Q: An arginine on a loop beside a stretch of strand marks this site on NirD, the small subunit of a nitrite reductase from Burkholderiales. The target sequence is: MSQAHHPETWTAICTLRDIVPNTGVCALVDRQQVAVFRIGRGEEVYAIANFDPNSQANVLSRGLVGSLGDRIVVASPIYKHHFDLRTGECLEAPEHSVTAYAARVYDGKVWVAASATTGAATPAGVEEELAA

The starting design, an 83-residue minibinder, is: RLTFEEDVAKALRELDDEFSESAIESILDYFEDYRDEAKDSGLDYAVFSFEHDDYIYTFSAFFSDEDDYILTELEVESRRRRQ

In silico complex, binder last:
């Protein structure tokens, strides 16, 4: 059997109910500070690095959640830079983007992968090209 | 035209008429702080959540360049295990 699909190491950081809807918490995942956000009252969660390169501070979990256009973002509390919760992109300064981590809810707990991965499902562009 | 505070107070009373006037005033104080932060945040749509006593309050609002807003949602959730 091939080892090609070894899963990322997943860390349970808390129960889903420990995260106030539409807020973030800071968790330590494999010695890295990760900001984990719960969006809405369901099981939608996102994770990005907690360190904001623009302010040089671990503050992103304390930022205000909202939207800009079609993007779900957090506004950093220091200089109000906006980080896309799905990708970690800093919208004002893409060179200051942060790592996005896989996060999911399973068995009532929030799990975060220890390292970023691009092992996501089929790229959207490929599927759209195949769809008639 | 209602102020943002009047919109919130109306929404709270429609949700549960057992909220006392003093409880509503306390909630409005927290809400005003978050509203001011949201206005400075640059967001098109902001979600305000905060915990007070045994409850979590969530507000959603759109903000425009004209300082207008539309309250879209008010939710209250009990946090009985926060003791």
């Amino acid at each position: 059997m091939s080892q090609a699909h070894h899963p990322e190491t997943w860390t349970a950081i808390c129960t889903l109910r420990d995260i106030v809807p539409n807020t973030g918490v800071c968790a330590l995942v494999d010695r890295q500070q990760v900001a984990v956000f719960r969006i809405g009252r369901g099981e939608e969660v996102y994770a990005i690095a907690n360190f904001d390169p623009n302010s040089q501070a671990n503050v992103l979990s304390r930022g205000l959640v909202g939207s800009l256009g079609d993007r779900i973002v957090v506004a950093s509390p220091i200089y109000k830079h906006h980080f896309d919760l799905r990708t970690g992109e800093c919208l004002e300064a893409p060179e200051h983007s942060v790592t996005a981590y896989a996060a999911r809810v399973y068995d009532g707990k929030v799990w975060v992968a220890a390292s970023a991965t691009t092992g996501a499902a089929t790229p959207a562009g490929v599927e759209e090209e195949l769809a008639a | 035209r209602l102020t943002f505070e009047e919109d919130v107070a109306k929404a709270l009373r429609e949700l549960d008429d057992e909220f006392s006037e003093s409880a509503i005033e306390s909630i409005l104080d927290y809400f005003e702080d978050y509203r001011d932060e949201a206005k400075d945040s640059g967001l098109d749509y902001a979600v305000f959540s905060f915990e007070h006593d045994d409850y979590i309050y969530t507000f959603s609002a759109f903000f425009s360049d004209e300082d207008d807003y539309i309250l879209t949602e008010l939710e209250v959730e009990s946090r009985r295990r926060r003791q």

How do they meet?

A: The binder's first strand pairs with target Val65 and Ser67 through backbone hydrogen bonds. The end of its second helix reaches target His82, and its Glu75 and Glu77 form salt bridges with that arginine, target Arg41. All structures and binding effects here come from a prediction model, not from laboratory measurement.

Q: What happens with Ser41Ala/Ser49Asp in the binder?

A: Predicted binding is weaker, and the starting design remains the working design. Ser41, in the second helix, had a backbone hydrogen bond with target His82, while Ser49, in the first strand, bonded to the backbone of target Pro21. Aspartate may be a poor partner for a backbone carbonyl, but the mutant cannot be placed reliably enough to tell.

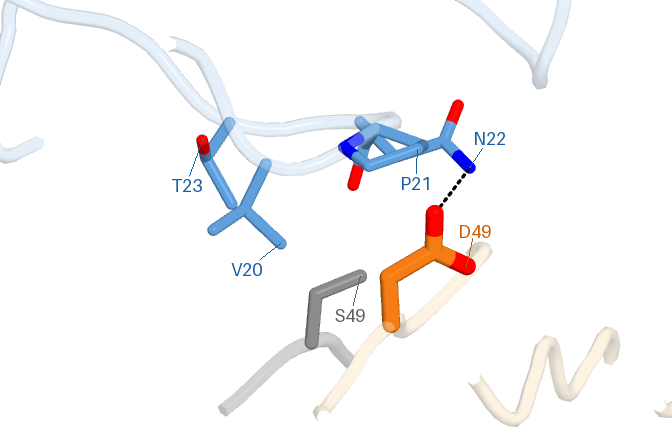
Ser49Asp near target Val20, Pro21, Asn22 and Thr23, with the old side chain gray, the new one orange and target residues blue. Here and below, any dashes link polar atoms that lie close in one sampled model; a bond that most other predictions lack is treated as absent in the text.

Q: And Asp44Ser/Ile56Leu?

A: This pair is predicted to impair binding greatly. Asp44, in the first strand, paired with target Ser67, lay against Leu68 and hydrogen-bonded to the Gly69 backbone. Ile56, in the second strand, rested on target Pro21. Serine may be too short, or leucine the wrong shape, though the new contacts are uncertain.

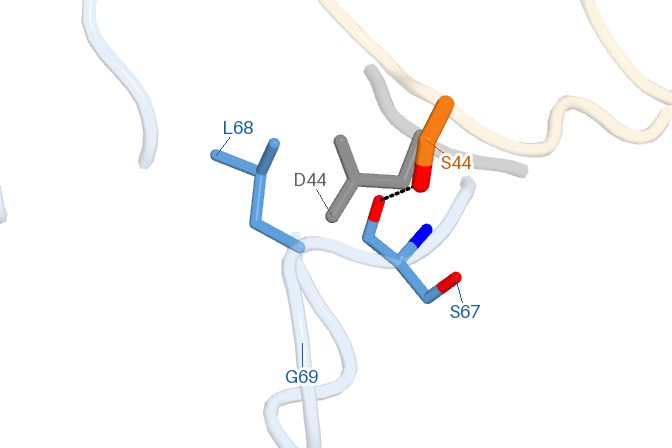
Asp44Ser beside target Ser67, Leu68 and Gly69.

Q: How does Ala46Tyr/Phe48Met fare?

A: It ranks lower. Both positions lie in the first strand, where Ala46 only grazed target Leu64, Val65 and Gly66, and Phe48 leaned on Leu64. Tyrosine could crowd the paired strands, but no dependable binding arrangement emerges to separate its effect from methionine's.

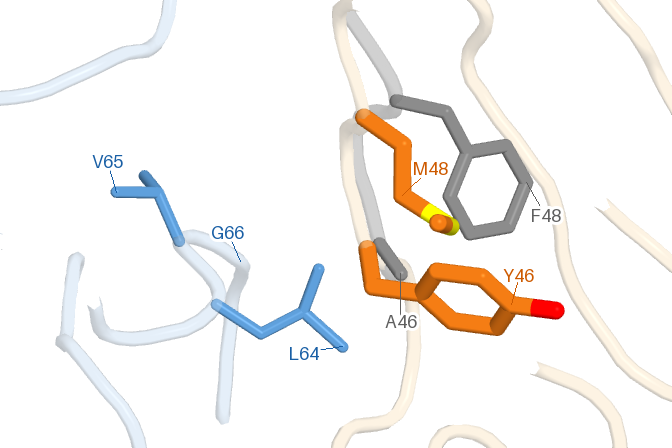
Ala46Tyr/Phe48Met with target Leu64, Val65 and Gly66.

Q: What about Ala46Glu/Glu75His?

A: The modelled interaction gets much weaker, and the mutant's placement is unresolved. Glutamate brings bulk and charge near target Leu64, while histidine replaces a third-strand residue that formed a salt bridge with target Arg41. Both mutants that enlarge position 46 lose ground, which suggests limited room, although each carries another substitution.

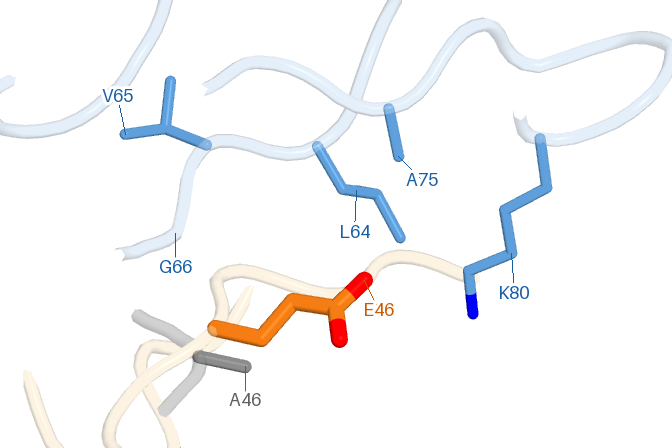
Ala46Glu near target Leu64, Val65, Gly66, Ala75 and Lys80.

Q: What does Leu43Glu/Val47Ile do?

A: It underperforms badly in silico. Leu43, in the loop before the first strand, nestled among target Leu64, Gly66, Ala75 and His82. Val47 touched target Asn22 and paired with Val65. Burying a carboxylate in leucine's largely nonpolar spot is a plausible cost, but the model offers no trustworthy complex to confirm it.

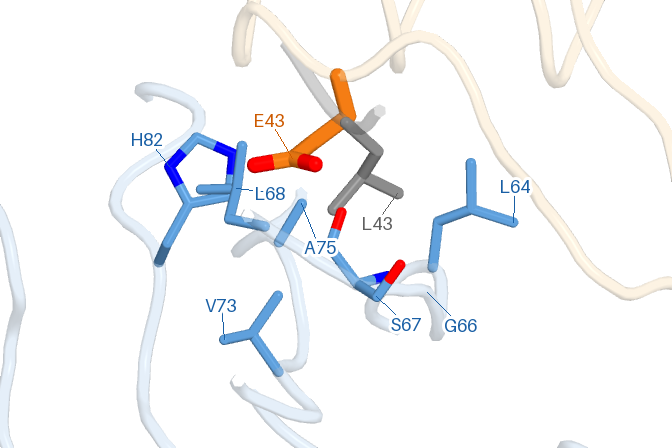
Leu43Glu laid onto the earlier design's pose, near target Leu64, Gly66, Ala75 and His82.

Q: How about Val47Phe/Arg79Glu?

A: Predicted binding is stronger, and this mutant becomes the working design. Phe47 keeps valine's contacts and also reaches target Ile39, Gly66 and Ile72, with side-chain packing added against Val65. In the binder's final loop, Arg79 had hydrogen-bonded to the backbone of target Arg17, and Glu79 forms a salt bridge with that residue instead. Binder Phe48 also gains a backbone hydrogen bond to target Asn22, and binder Thr58 meets target Arg41. Fuller nonpolar packing and better matched charges could both contribute.

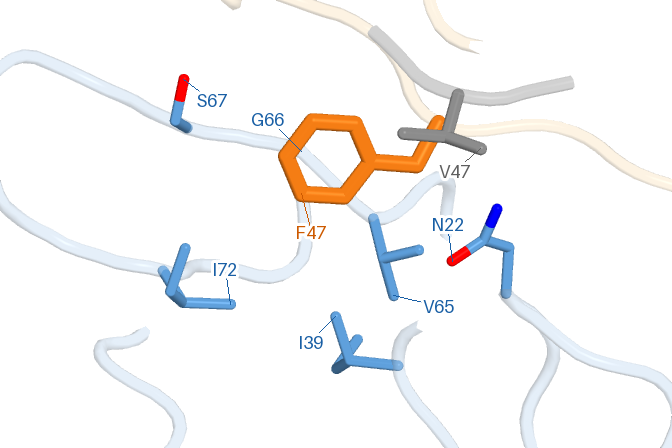
Val47Phe among target Asn22, Ile39, Val65, Gly66 and Ile72.

Q: From there, what comes of Ile56Phe/Glu77Pro?

A: It ranks about the same, so the working design stands. Phe56 covers target Val20 as well as Pro21, but lacks the backbone hydrogen bond that Ile56 made to target Arg41. Pro77, in the third strand, gives up glutamate's salt bridge and hardly reaches Arg41, while binder Val76 gains a backbone hydrogen bond to it. The gains and losses may cancel.

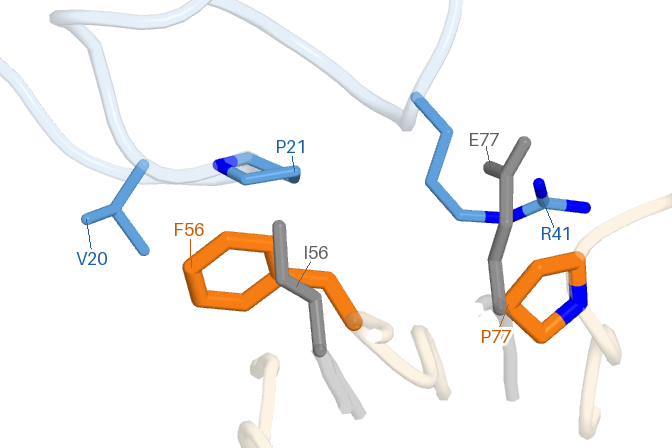
Ile56Phe/Glu77Pro with target Val20, Pro21 and Arg41.

Q: And Tyr45Met/Glu77Asp?

A: Predicted binding is essentially unchanged, and neither substitution is kept. Position 45, in the first strand, pairs with target Ser67 through its backbone, which methionine does as well as tyrosine. The shorter Asp77 still touches target Arg41 but loses the salt bridge, a second hint that this particular ion pair is dispensable.

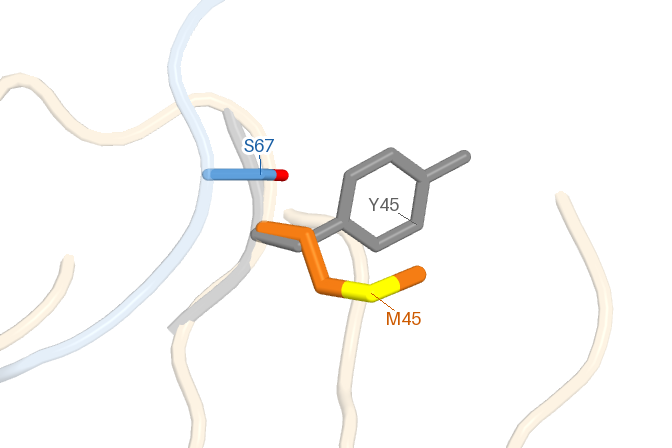
Tyr45Met opposite target Ser67.

Q: What is the effect of Phe48Tyr/Glu79Tyr?

A: The mutant performs on a par with the working design in silico and is set aside. Tyr48 preserves phenylalanine's backbone hydrogen bond to target Asn22 and its contact with Leu64. Tyr79 only brushes target Arg17, so the salt bridge there disappears at no evident cost.

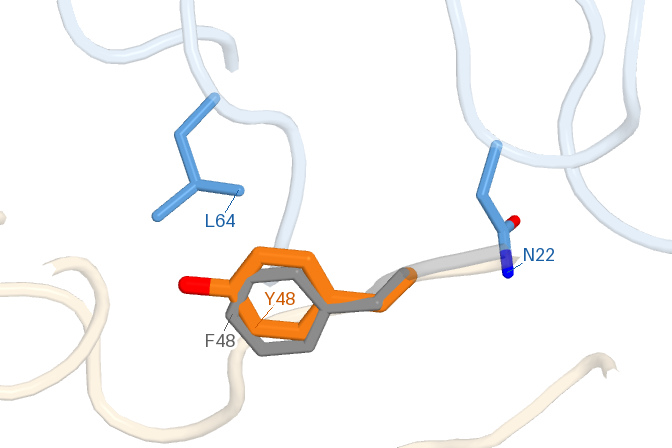
Phe48Tyr beside target Asn22 and Leu64.

Q: Where does Asp44Asn/Tyr45Leu land?

A: It ranks level with the working design, which stays. Asn44 retains aspartate's contacts with target Ser67, Leu68 and Gly69, and Leu45 keeps the backbone pairing with Ser67. Asparagine has nearly the shape of aspartate without the charge, so size and hydrogen bonding seem to matter more at 44 than charge does.

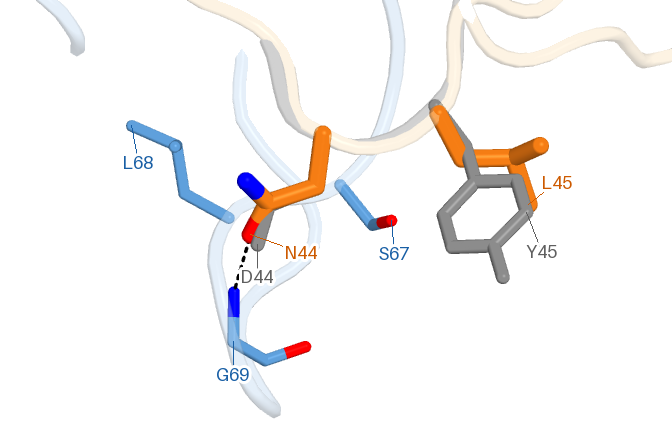
Asp44Asn/Tyr45Leu along target Ser67, Leu68 and Gly69.

Q: What about Phe48Leu/Thr58Ile?

A: This pair is predicted to improve binding greatly, and both substitutions enter the working design. Leu48 holds the same contacts with target Asn22 and Leu64. In the second strand, Ile58 gives up threonine's hydrogen bond to target Arg41 but lies against both Arg41 and Pro21. Elsewhere, binder Arg82 gains a hydrogen bond to the target Arg17 backbone, and Phe47 loses touch with target Ile72. A proline ring and an arginine's hydrocarbon stem should suit isoleucine, though leucine's share of the gain cannot be separated out.

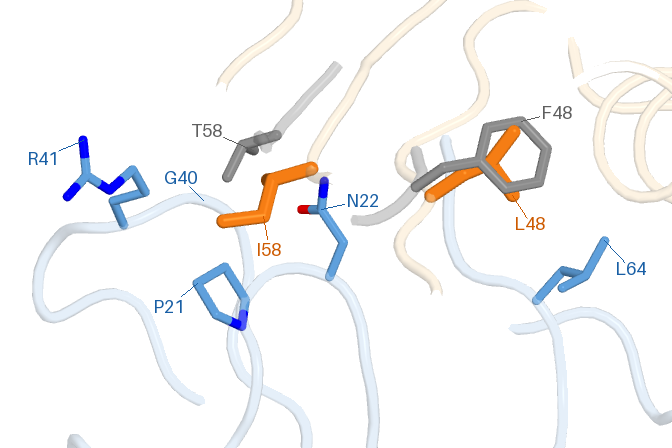
Phe48Leu/Thr58Ile with target Pro21, Asn22, Arg41 and Leu64.

Q: How does Tyr45Val/Arg82Asn compare with that design?

A: The modelled interaction gets weaker, so the mutant is dropped. Val45 still pairs with target Ser67, and Phe47 regains target Ile72. Near the binder's C-terminus, Arg82 had bonded to the target Arg17 backbone while sitting close to the like charge of target Arg38. Asn82 makes no lasting contact. Losing that bond might matter, but this pair alone cannot show it.

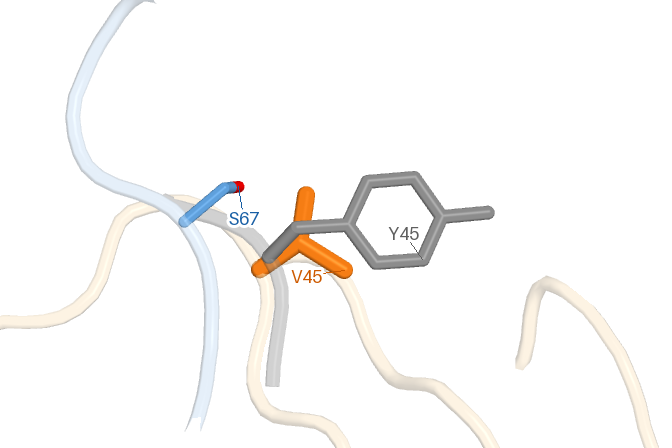
Tyr45Val opposite target Ser67.

Q: And Arg81Lys/Arg82Asn?

A: There is no appreciable change in predicted binding, and the working design holds. Arg81 only skimmed target Arg17, and neither Lys81 nor Asn82 stays in contact with the target. Since Arg82Asn is tolerated here, suspicion for the previous loss shifts to Tyr45Val, although its unchanged backbone pairing offers no explanation.

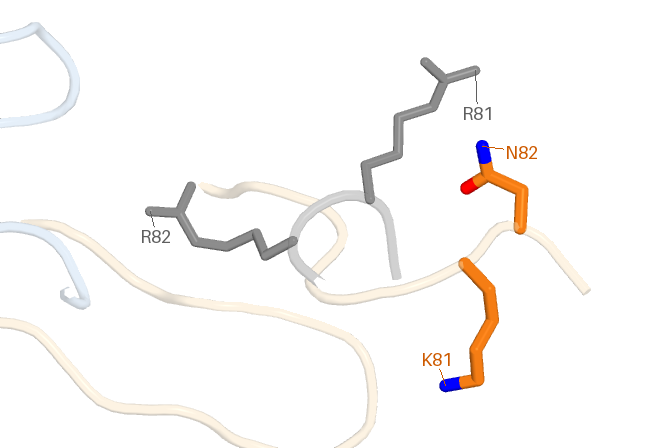
Arg81Lys/Arg82Asn, with the old binder laid onto the new pose and no target residue near enough to draw.

Q: What does Ala38Ile/Asp40Glu do in the second helix?

A: It neither outperforms nor underperforms in silico, and is not carried forward. Ile38, like alanine, scarcely meets target Leu64. Glu40 loses the salt bridge that Asp40 made with target Lys80. Meanwhile, target Leu64 gains a contact with binder Ser41 and loses one with Leu48, apparently an even trade.

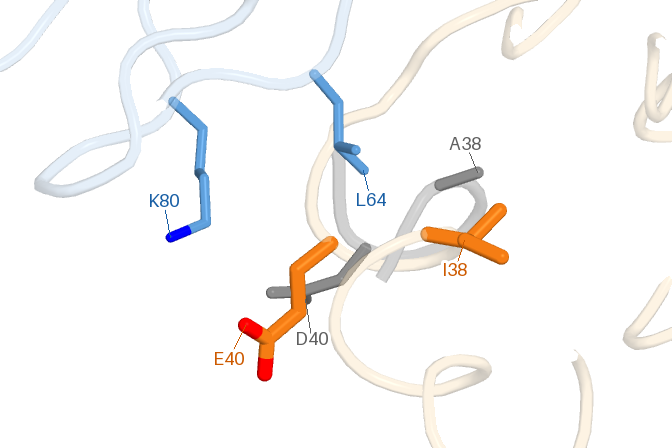
Ala38Ile/Asp40Glu near target Leu64 and Lys80.

Q: How does Ala38Phe/Arg82Tyr fare?

A: It ranks lower than the working design. Phe38 makes real contact with target Leu64 where alanine made little, while Tyr82 loses the hydrogen bond to target Arg17 and finds no steady partner. Asparagine shed that bond without penalty in one mutant, so the contacts leave this result unexplained. An added nonpolar contact does not guarantee a better prediction.

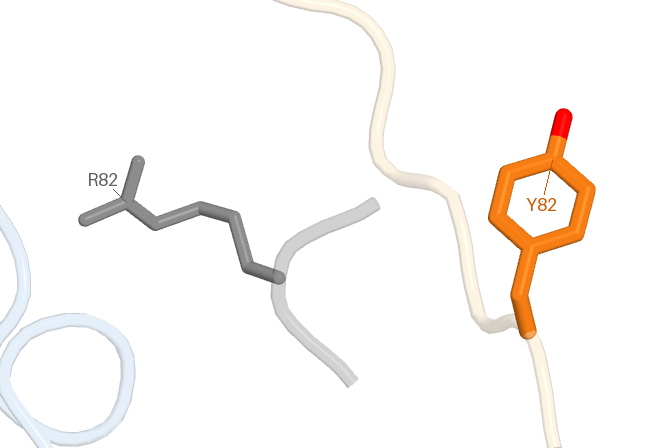
Arg82Tyr, with the old binder laid onto the new pose and no target residue near enough to draw.

Q: And Tyr34Val/Tyr45Thr?

A: These substitutions are predicted to impair binding. In the second helix, Val34 loses tyrosine's faint contact with target Leu64, and Leu48 also parts from Leu64. Thr45 keeps the pairing with target Ser67. Both mutants with a beta-branched residue at 45 fall back, whereas those with methionine or leucine held level on an earlier design. Shape there may matter, but so may the thinner cover over Leu64.

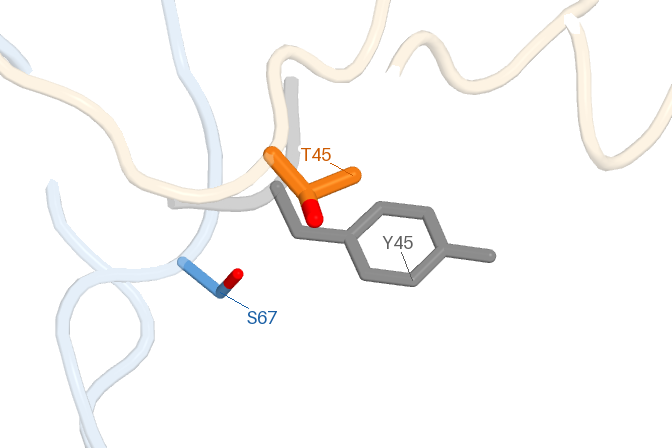
Tyr45Thr opposite target Ser67.

Q: Which design is best overall?

A: The one carrying Val47Phe/Phe48Leu/Thr58Ile/Arg79Glu, which ranks far higher than the start and has a confidently predicted interface. Its sequence is: RLTFEEDVAKALRELDDEFSESAIESILDYFEDYRDEAKDSGLDYAFLSFEHDDYIYIFSAFFSDEDDYILTELEVESERRRQ

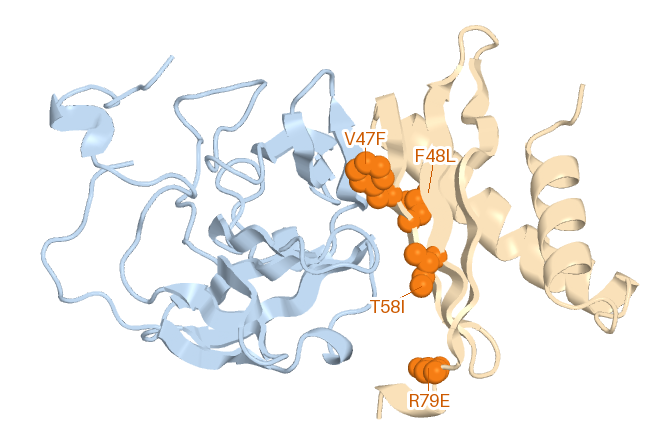
The whole final complex, with the target pale blue, the binder pale orange and side chains that differ from the start as orange spheres.

Q: So what does this target want from a binder?

A: The predictions favor a strand whose positions 44, 45 and 47 pair with target Ser67 and Val65, backed by nonpolar side chains. That means phenylalanine at 47 reaching target Ile39, leucine at 48 against target Leu64, and isoleucine at 58 across target Pro21 and Arg41. Position 44 takes aspartate or asparagine, and 45 takes tyrosine, methionine or leucine. Salt bridges from binder positions 40, 77 and 79 appear optional, while Glu75 is safer kept facing target Arg41.

The predictions argue against charge at 43, bulk at 46, serine at 44, aspartate at 49, and valine or threonine at 45. Because every substitution came with a partner, these preferences remain inferences.